# A Minibinder on an IclR Family Regulator Domain, Edit by Edit

The target is the IclR family transcriptional regulator domain-containing protein from *Leucobacter aridicollis*; the sequence shown may be one domain of it. The binder is an 81-residue minibinder.

Target sequence: MVTPIWSTGGGRALLWHRERTEILDLLAASSFIGVGGPNASRSPADVVDRLEQDRGTGYIEAVEEFEYGVVEIAAPVLVEGDAVAAVSAACHSTDTQARARLRTEVPRLAMHLGSIAGRPVVPAD

Starting binder sequence: MRELRPGEIRLSLSFADAPPERVEIVLPADPDRRAEVAVIGAGGERRIVEPAQLPPDAEAAARYTEATFLRHLRAEARRRR

This is the structural model for those sequences.
Amino acid sequence: MVTPIWSTGGGRALLWHRERTEILDLLAASSFIGVGGPNASRSPADVVDRLEQDRGTGYIEAVEEFEYGVVEIAAPVLVEGDAVAAVSAACHSTDTQARARLRTEVPRLAMHLGSIAGRPVVPAD
Amino acid sequence: MRELRPGEIRLSLSFADAPPERVEIVLPADPDRRAEVAVIGAGGERRIVEPAQLPPDAEAAARYTEATFLRHLRAEARRRR
Repeated sequence: MVTPIWSTGGGRALLWHRERTEILDLLAASSFIGVGGPNASRSPADVVDRLEQDRGTGYIEAVEEFEYGVVEIAAPVLVEGDAVAAVSAACHSTDTQARARLRTEVPRLAMHLGSIAGRPVVPAD
Repeated sequence: MRELRPGEIRLSLSFADAPPERVEIVLPADPDRRAEVAVIGAGGERRIVEPAQLPPDAEAAARYTEATFLRHLRAEARRRR
């Protein structure tokens, strides 16, 4: 089953550069029923509202949005302002050491990947 | 999706022009075990790979990730012993 882009921190990071109306249009036909974890987004506006807050902090911290007991820290890989890729890392929500470290390391890795330039696609061997 | 075990960190690299496809790097809680690198295809199929099987940019990201996080995990395990 394909995971909806709005349901994960990594997916939300891929929308980083898009305007509000564009995201609302992209998600207009999406069903939010029965998808994600206990703190999942429930509407396109909810997704955009969260992303607007994320832009203020510089990264996404998705607490139990896709999976109970799991936190995802995510950040966009930006090339000329466009999110061409996303880095995300998941750990258990009670692992406060890992969460704190990921808040620093994930955005740093995303910035590093942006400096490399280019997008690898890994085909089947 | 691979279930996250206690103490593990699951890192993912996703791409805007192929968002279902991604590279996963799972850092085990046990510092004596190697990180697992896998490719997730568009249909959700998961294949464990060696970093050398990735395109150069993805290989560099995977190796940087492993070196950065694995060093920390080993230091944590020694403090807990």

Every structure and every outcome here comes from a model's prediction; no assay has measured any of it.

## The site

The starting binder lays its first strand along a target strand. Backbone hydrogen bonds pair binder Arg10, Ser12, Ser14 and Ala16 with target Ala90, Ser88, Ala86 and Val84. Just before that strand, binder Leu4 sits among target Val70, Ala90, Cys91 and His92. Binder Arg10 also forms a salt bridge with target Glu67. On the other side of the interface, the binder's helix places Ala61, Tyr64, Thr65 and Phe69 against a target helix, around Leu102, Leu109 and Leu113.

Each round below tests one or two edits on the parent sequence, meaning the best design so far. An edit is carried forward only if the prediction improves.

## Round 1: R47H

How does R47H look for binding?

Result: Unremarkable, with predicted binding unchanged. The parent sequence stays as it is.

Binder Arg47 lies on the fourth strand and has no steady contact with the target, and neither does His47. Swapping one for the other probably matters little because the position faces no partner. Small shifts elsewhere, such as Phe15 reaching target Ala85 while Ile9 leaves Leu102, come with no net change.

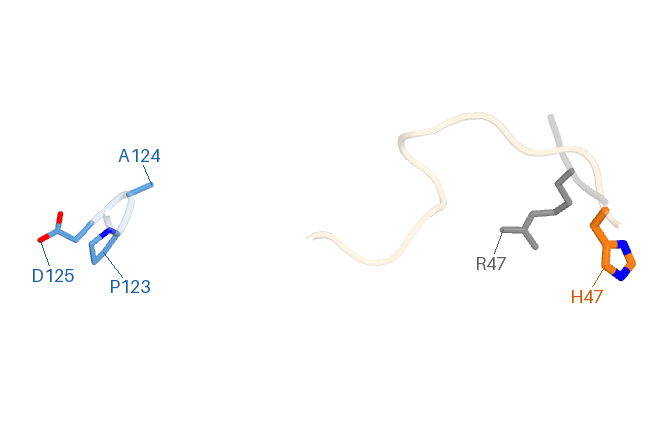
Close-up of R47H, with the old side chain in gray, the new one in orange and target residues Pro123, Ala124 and Asp125 in blue. Dashes in these pictures mark polar contacts in a single prediction; the text follows the consensus of the predictions, so the two can differ.

## Round 2: F69D

Say we engineer F69D into the binder. Gain, loss, or no real change in binding?

Result: No real change is predicted, so Phe69 stays in the parent sequence.

Binder Phe69, on the helix, rests against target Leu102 and Glu105. Asp69 keeps only Glu105, a residue of the same negative charge, which should be an unfavorable neighbor. Nearby, binder Leu73 picks up Arg101 and Leu102, and Leu70 picks up Glu105. These new contacts may offset the loss.

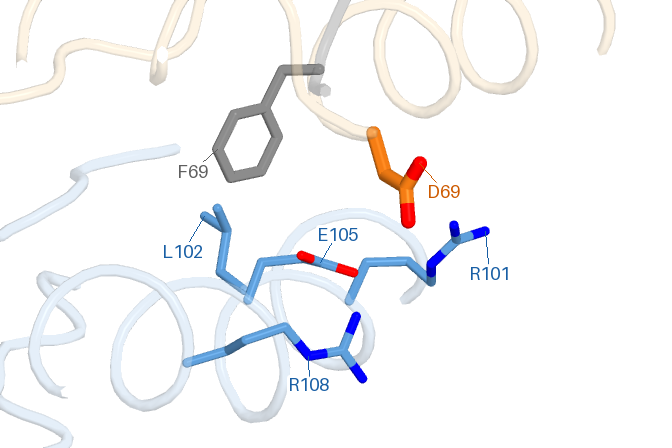
Close-up of F69D beside target residues Arg101, Leu102, Glu105 and Arg108.

## Round 3: S14Y

What happens to binding in the S14Y variant?

Result: It likely goes up. Tyr14 joins the parent sequence.

Binder Ser14 sits on the first strand and meets the target only through its backbone, paired with Ala86. Tyr14 keeps that pairing and adds a side chain that lies against target Gly10, Gly11 and Leu14, with a hydrogen bond to Thr8. The likely reason is that a large aromatic ring covers a surface the small serine leaves empty.

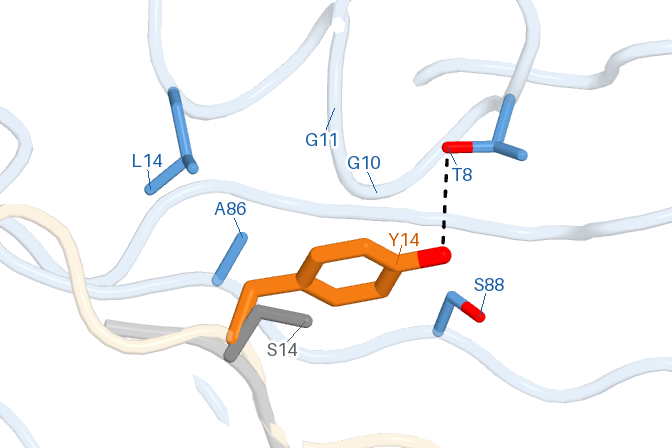
Close-up of S14Y with target residues Thr8, Gly10, Gly11, Leu14, Ala86 and Ser88.

## Round 4: R5Q and Y14W

Say whether R5Q together with Y14W raises binding.

Result: It doesn't; predicted binding is flat. Arg5 and Tyr14 remain.

At position 5, in the loop before the first strand, both arginine and glutamine only graze target His92. Trp14 gives up the hydrogen bond to Thr8 and the contact with Gly11, but it still covers Gly10 and Leu14, touches Thr8 and Ala86, and bonds to Ser88. One large aromatic replaces another, which may be why little changes.

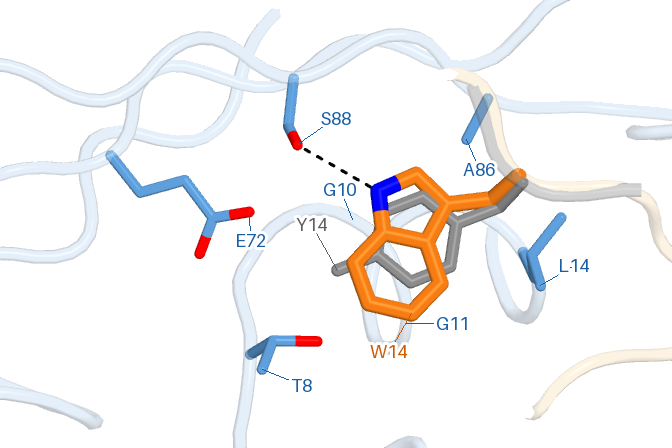
Close-up of Y14W with target residues Thr8, Gly10, Gly11, Leu14, Glu72, Ala86 and Ser88.

## Round 5: S12T

How does S12T look for binding?

Result: Unremarkable, with no predicted change. Ser12 is kept.

Binder residue 12 lies mid-strand, and its recorded link to the target is backbone pairing with Ser88. Threonine preserves that pairing exactly. The extra methyl group gains no listed contact, so a flat outcome is unsurprising.

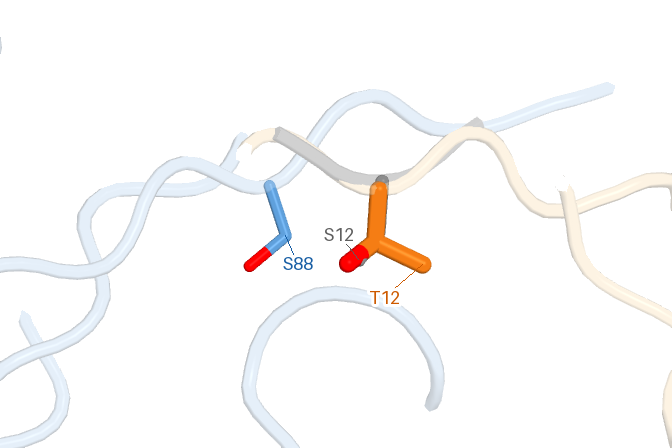
Close-up of S12T beside target Ser88.

## Round 6: R80Q

Say we engineer R80Q into the binder. Gain, loss, or no real change in binding?

Result: No real change is expected, and Arg80 stays.

Binder Arg80, near the end of the helix, makes a hydrogen bond to target Gln97. The shorter Gln80 merely grazes that residue. The bond's loss without a penalty suggests that it contributes little to the prediction.

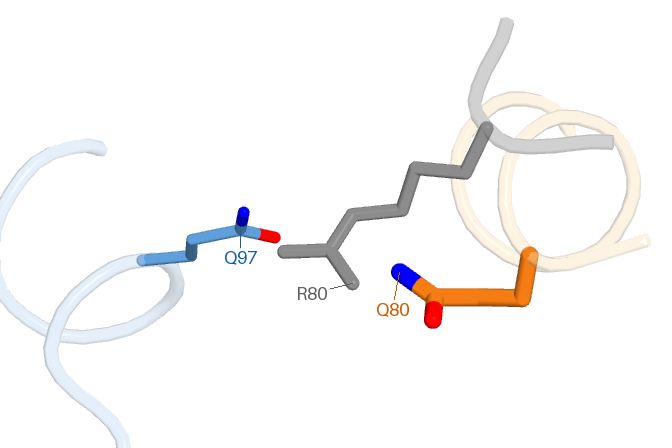
Close-up of R80Q beside target Gln97.

## Round 7: S12P and F69Y

What happens to binding in the variant carrying both S12P and F69Y?

Result: It likely goes down, by a large margin. Neither edit is kept.

The model no longer places this variant reliably on the target, so there are no trustworthy new contacts to read. In the parent sequence, Ser12 pairs through its backbone with target Ser88, while Phe69 touches Leu102, Glu105 and Leu109. Proline has no backbone N-H to offer in a strand pairing, which makes S12P a plausible cause. Still, the edits came together, and the round cannot separate them.

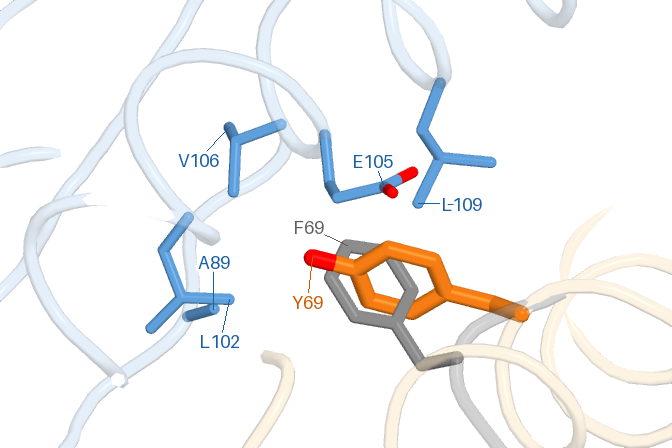
Close-up of F69Y with target residues Ala89, Leu102, Glu105, Val106 and Leu109.

## Round 8: L13A

Say whether L13A raises binding.

Result: It doesn't; binding is predicted to be flat. Leu13 remains in the parent sequence.

Binder Leu13, on the first strand, lies against target Val87. Ala13 is much smaller and only brushes Ala86 and Val87. Elsewhere, binder Pro6 settles against His92, which may compensate in part. Either way, the leucine's bulk does not appear critical here.

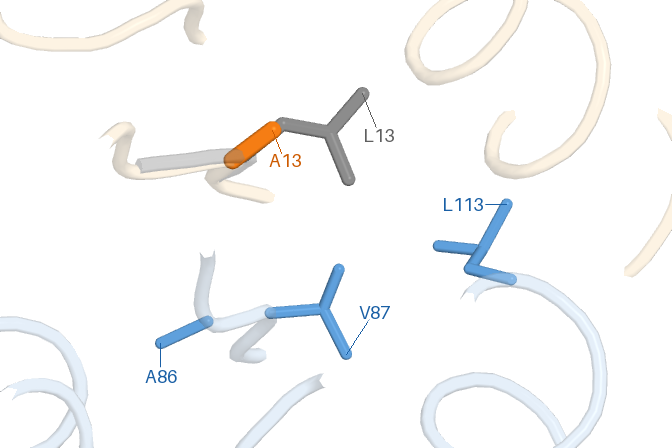
Close-up of L13A with target residues Ala86, Val87 and Leu113.

## Round 9: R10K and F69Q

How do R10K and F69Q look together for binding?

Result: Unremarkable, with predicted binding unchanged. Arg10 and Phe69 are retained.

Lys10 keeps the backbone pairing with target Ala90 but loses arginine's salt bridge with Glu67. Gln69 trades the contacts with Leu102, Glu105 and Leu109 for a hydrogen bond to Arg101. Binder Leu4 also loses Val70 and Ala90, while Ala61 gains Leu113. The pair is tolerated, though opposing effects of the two edits could be hidden.

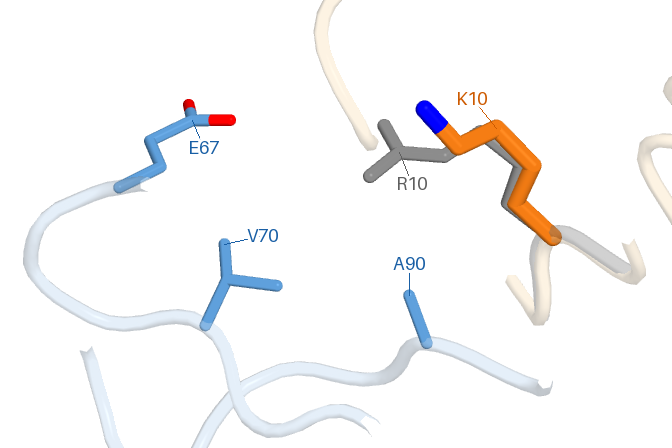
Close-up of R10K with target residues Glu67, Val70 and Ala90.

## Round 10: L4I and R80W

Say we engineer L4I and R80W into the binder. Gain, loss, or no real change in binding?

Result: A loss is predicted, so Leu4 and Arg80 stay.

The contacts do not explain this one. Ile4 keeps every neighbor that Leu4 had, namely target Val70, Ala90, Cys91 and His92, along with the backbone hydrogen bond to His92. Trp80 swaps arginine's hydrogen bond to Gln97 for packing against the same residue. Which edit does the harm is left open.

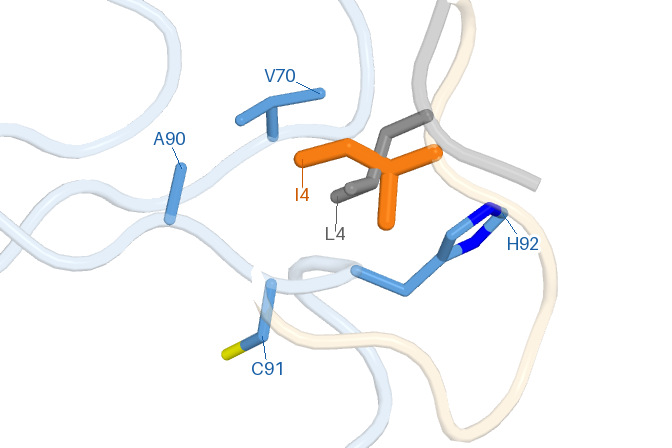
Close-up of L4I with target residues Val70, Ala90, Cys91 and His92.

## Round 11: R80S

What happens to binding in the R80S variant?

Result: It likely stays put. Arg80 remains.

As with glutamine, the small serine at binder position 80 loses the hydrogen bond to target Gln97 and barely reaches it. Binder His72 also loses a hydrogen bond to Glu105. Neither polar contact seems to carry much weight in the prediction.

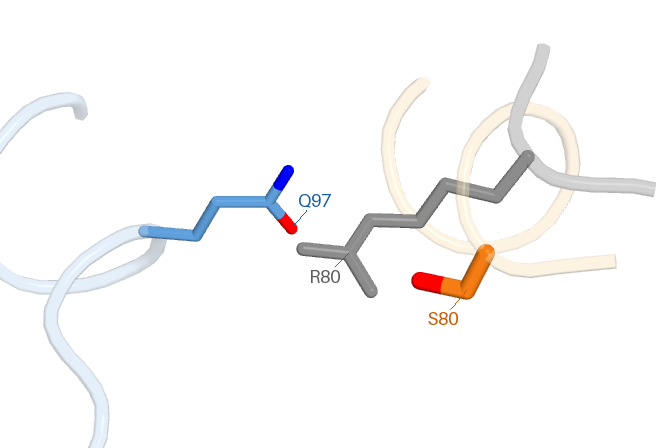
Close-up of R80S beside target Gln97.

## Round 12: M1H and L11R

Say whether M1H together with L11R raises binding.

Result: It does, according to the prediction. Both edits join the parent sequence.

Binder Met1 leaves target Phe66, and His1 only grazes Glu67. Leu11 leaves Ala89, and Arg11 lightly touches Ser88, Ala89 and Leu109. The new side chains therefore do not account for the gain directly. What does change is the pose: Tyr14 gains a hydrogen bond to Glu72, and Phe69 moves onto Ala85 and Leu113, while Tyr64 and Thr65 let go of Leu109. The gain may come from this shift, but credit cannot be divided between the edits.

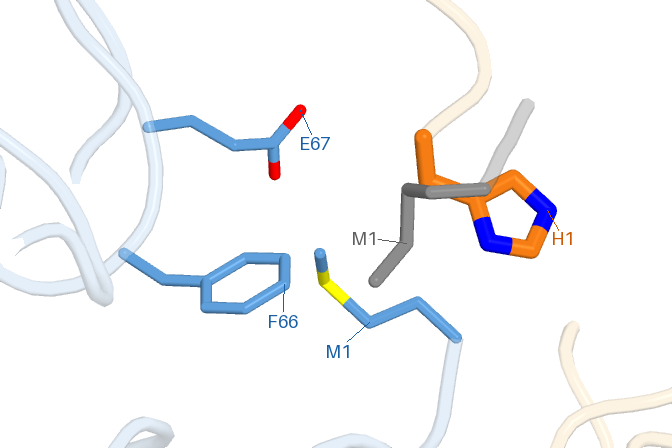
Close-up of M1H with target residues Met1, Phe66 and Glu67.

## Round 13: H72Q

How does H72Q look for binding?

Result: Unremarkable, with no change predicted. His72 is kept.

In the current pose, neither histidine nor glutamine at this helix position holds a steady target contact. Tyr14 loses its bond to Glu72 and Phe69 loses Leu113, while binder Pro19, Pro20 and Glu66 gain Ile5, Val2 and Leu109. These changes seem to balance out.

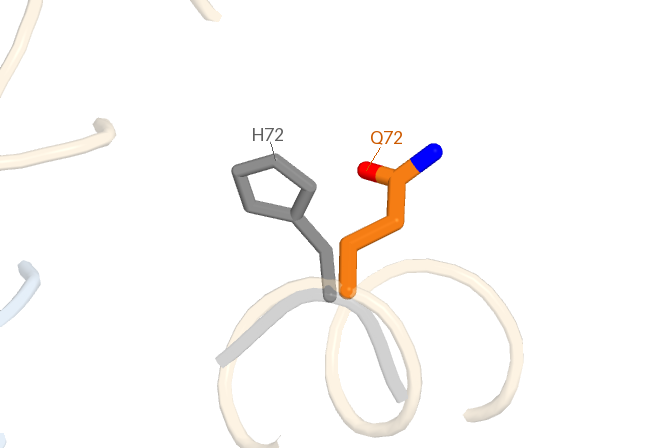
Close-up of H72Q, where no target residue is close enough to be drawn.

## Round 14: R11P and L73I

Say we engineer R11P and L73I into the binder. Gain, loss, or no real change in binding?

Result: A large loss is predicted, and the parent sequence keeps Arg11 and Leu73.

Pro11 still brushes target Ser88 and Ala89 but not Leu109. Ile73 moves from Ala85 to Val77 and Leu113, while Phe69 loses Ala85 and Leu70 loses Ala117. Proline generally suits a strand poorly, so it is a reasonable suspect, but L73I was never tested alone.

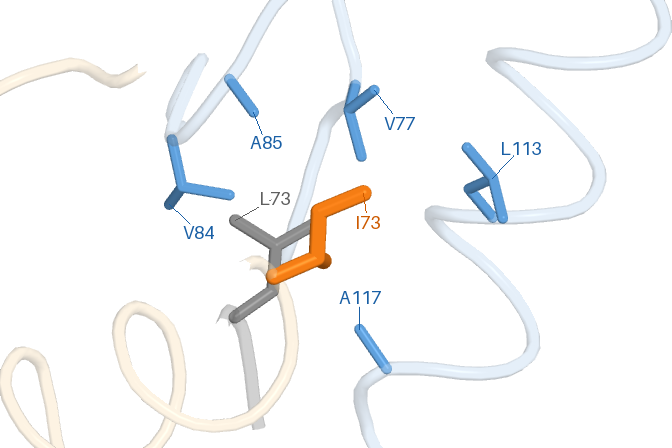
Close-up of L73I with target residues Val77, Val84, Ala85, Leu113 and Ala117.

## Round 15: S12G and G44E

What happens to binding in the variant with S12G and G44E?

Result: It likely stays put. Ser12 and Gly44 remain.

Gly12 retains the backbone pairing with target Ser88. Glu44, on the fourth strand, gains contact with Val2 and hydrogen bonds to Thr3, and Arg11 forms a salt bridge with Glu105. Against that, Tyr14 loses its bonds to Thr8 and Glu72, and Leu13 leaves Val87. Added polar contacts bring no predicted benefit overall.

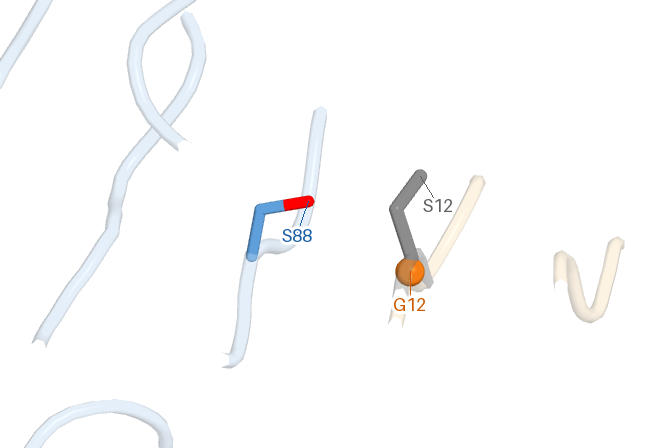
Close-up of S12G beside target Ser88.

## Round 16: Y14S

Say whether Y14S raises binding.

Result: It doesn't; it is predicted to lower it. Tyr14 stays.

Ser14 keeps the backbone pairing with target Ala86 but loses everything the tyrosine side chain supplied: packing on Gly10, Gly11, Leu14 and Ala86, and hydrogen bonds to Thr8 and Glu72. The likely reason is the loss of aromatic bulk, mirroring round 3.

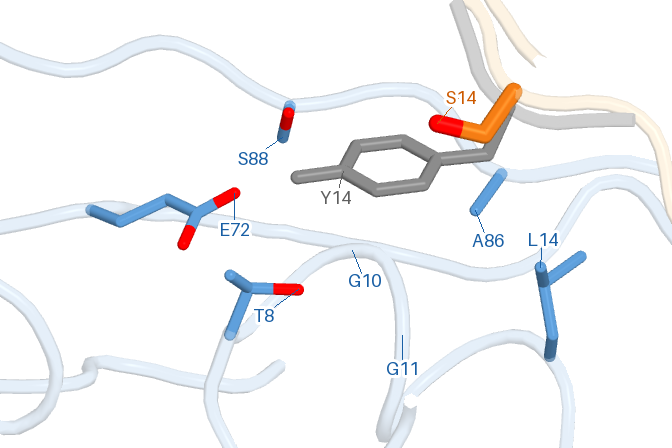
Close-up of Y14S with target residues Thr8, Gly10, Gly11, Leu14, Glu72, Ala86 and Ser88.

## The final design

The best design is the one reached in round 12, carrying S14Y, M1H and L11R. It is predicted to bind far better than the starting design.

Final binder sequence: HRELRPGEIRRSLYFADAPPERVEIVLPADPDRRAEVAVIGAGGERRIVEPAQLPPDAEAAARYTEATFLRHLRAEARRRR

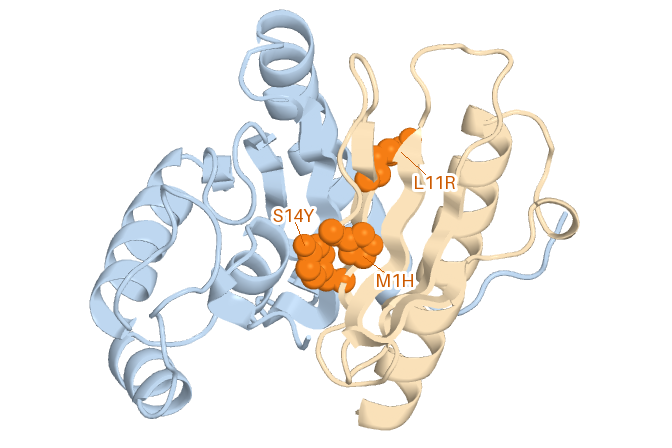
The whole final complex, with the target in pale blue, the binder in pale orange and the side chains that differ from the start as orange spheres.

## What this target wants from a binder

The predictions favor a binder strand that pairs with the target strand from Val84 to Ala90, through the backbones of residues 10, 12, 14 and 16. At position 12, serine, threonine and glycine all preserve the pairing and score alike, so the side chain matters little there. Proline is best avoided in this strand: both variants containing it fall sharply, though each carried a second edit.

Position 14 has the clearest side-chain preference. It wants a large aromatic that covers Gly10 and Leu14; tyrosine and tryptophan look equivalent, and serine is worse on two different backgrounds. Its hydrogen bonds appear less important than its bulk, since they can vanish without a predicted cost.

Leucine at position 4 fits the pocket formed by Val70, Ala90, Cys91 and His92, and isoleucine is a doubtful substitute, having been tried only alongside R80W. Arg11 and His1 help as a pair, for reasons the contacts leave unclear.

On the helix, Phe69, Leu70 and Leu73 offer nonpolar surface to Ala85, Leu113, Ile116 and Ala117. Arg74 bonds to the backbone of Ile116 and Arg119, and Arg78 lies against Val121. Residues 70, 74 and 78 were never edited, so their importance is inferred from contacts alone. Position 69 tolerated polar replacements, but only before the pose shifted.

Positions 47 and 72 accept polar swaps freely, as does position 80 with glutamine or serine. Extra polar contacts at such edges earn little in these predictions; filling the surface around position 14 and keeping the strand pairing intact are the better-supported priorities.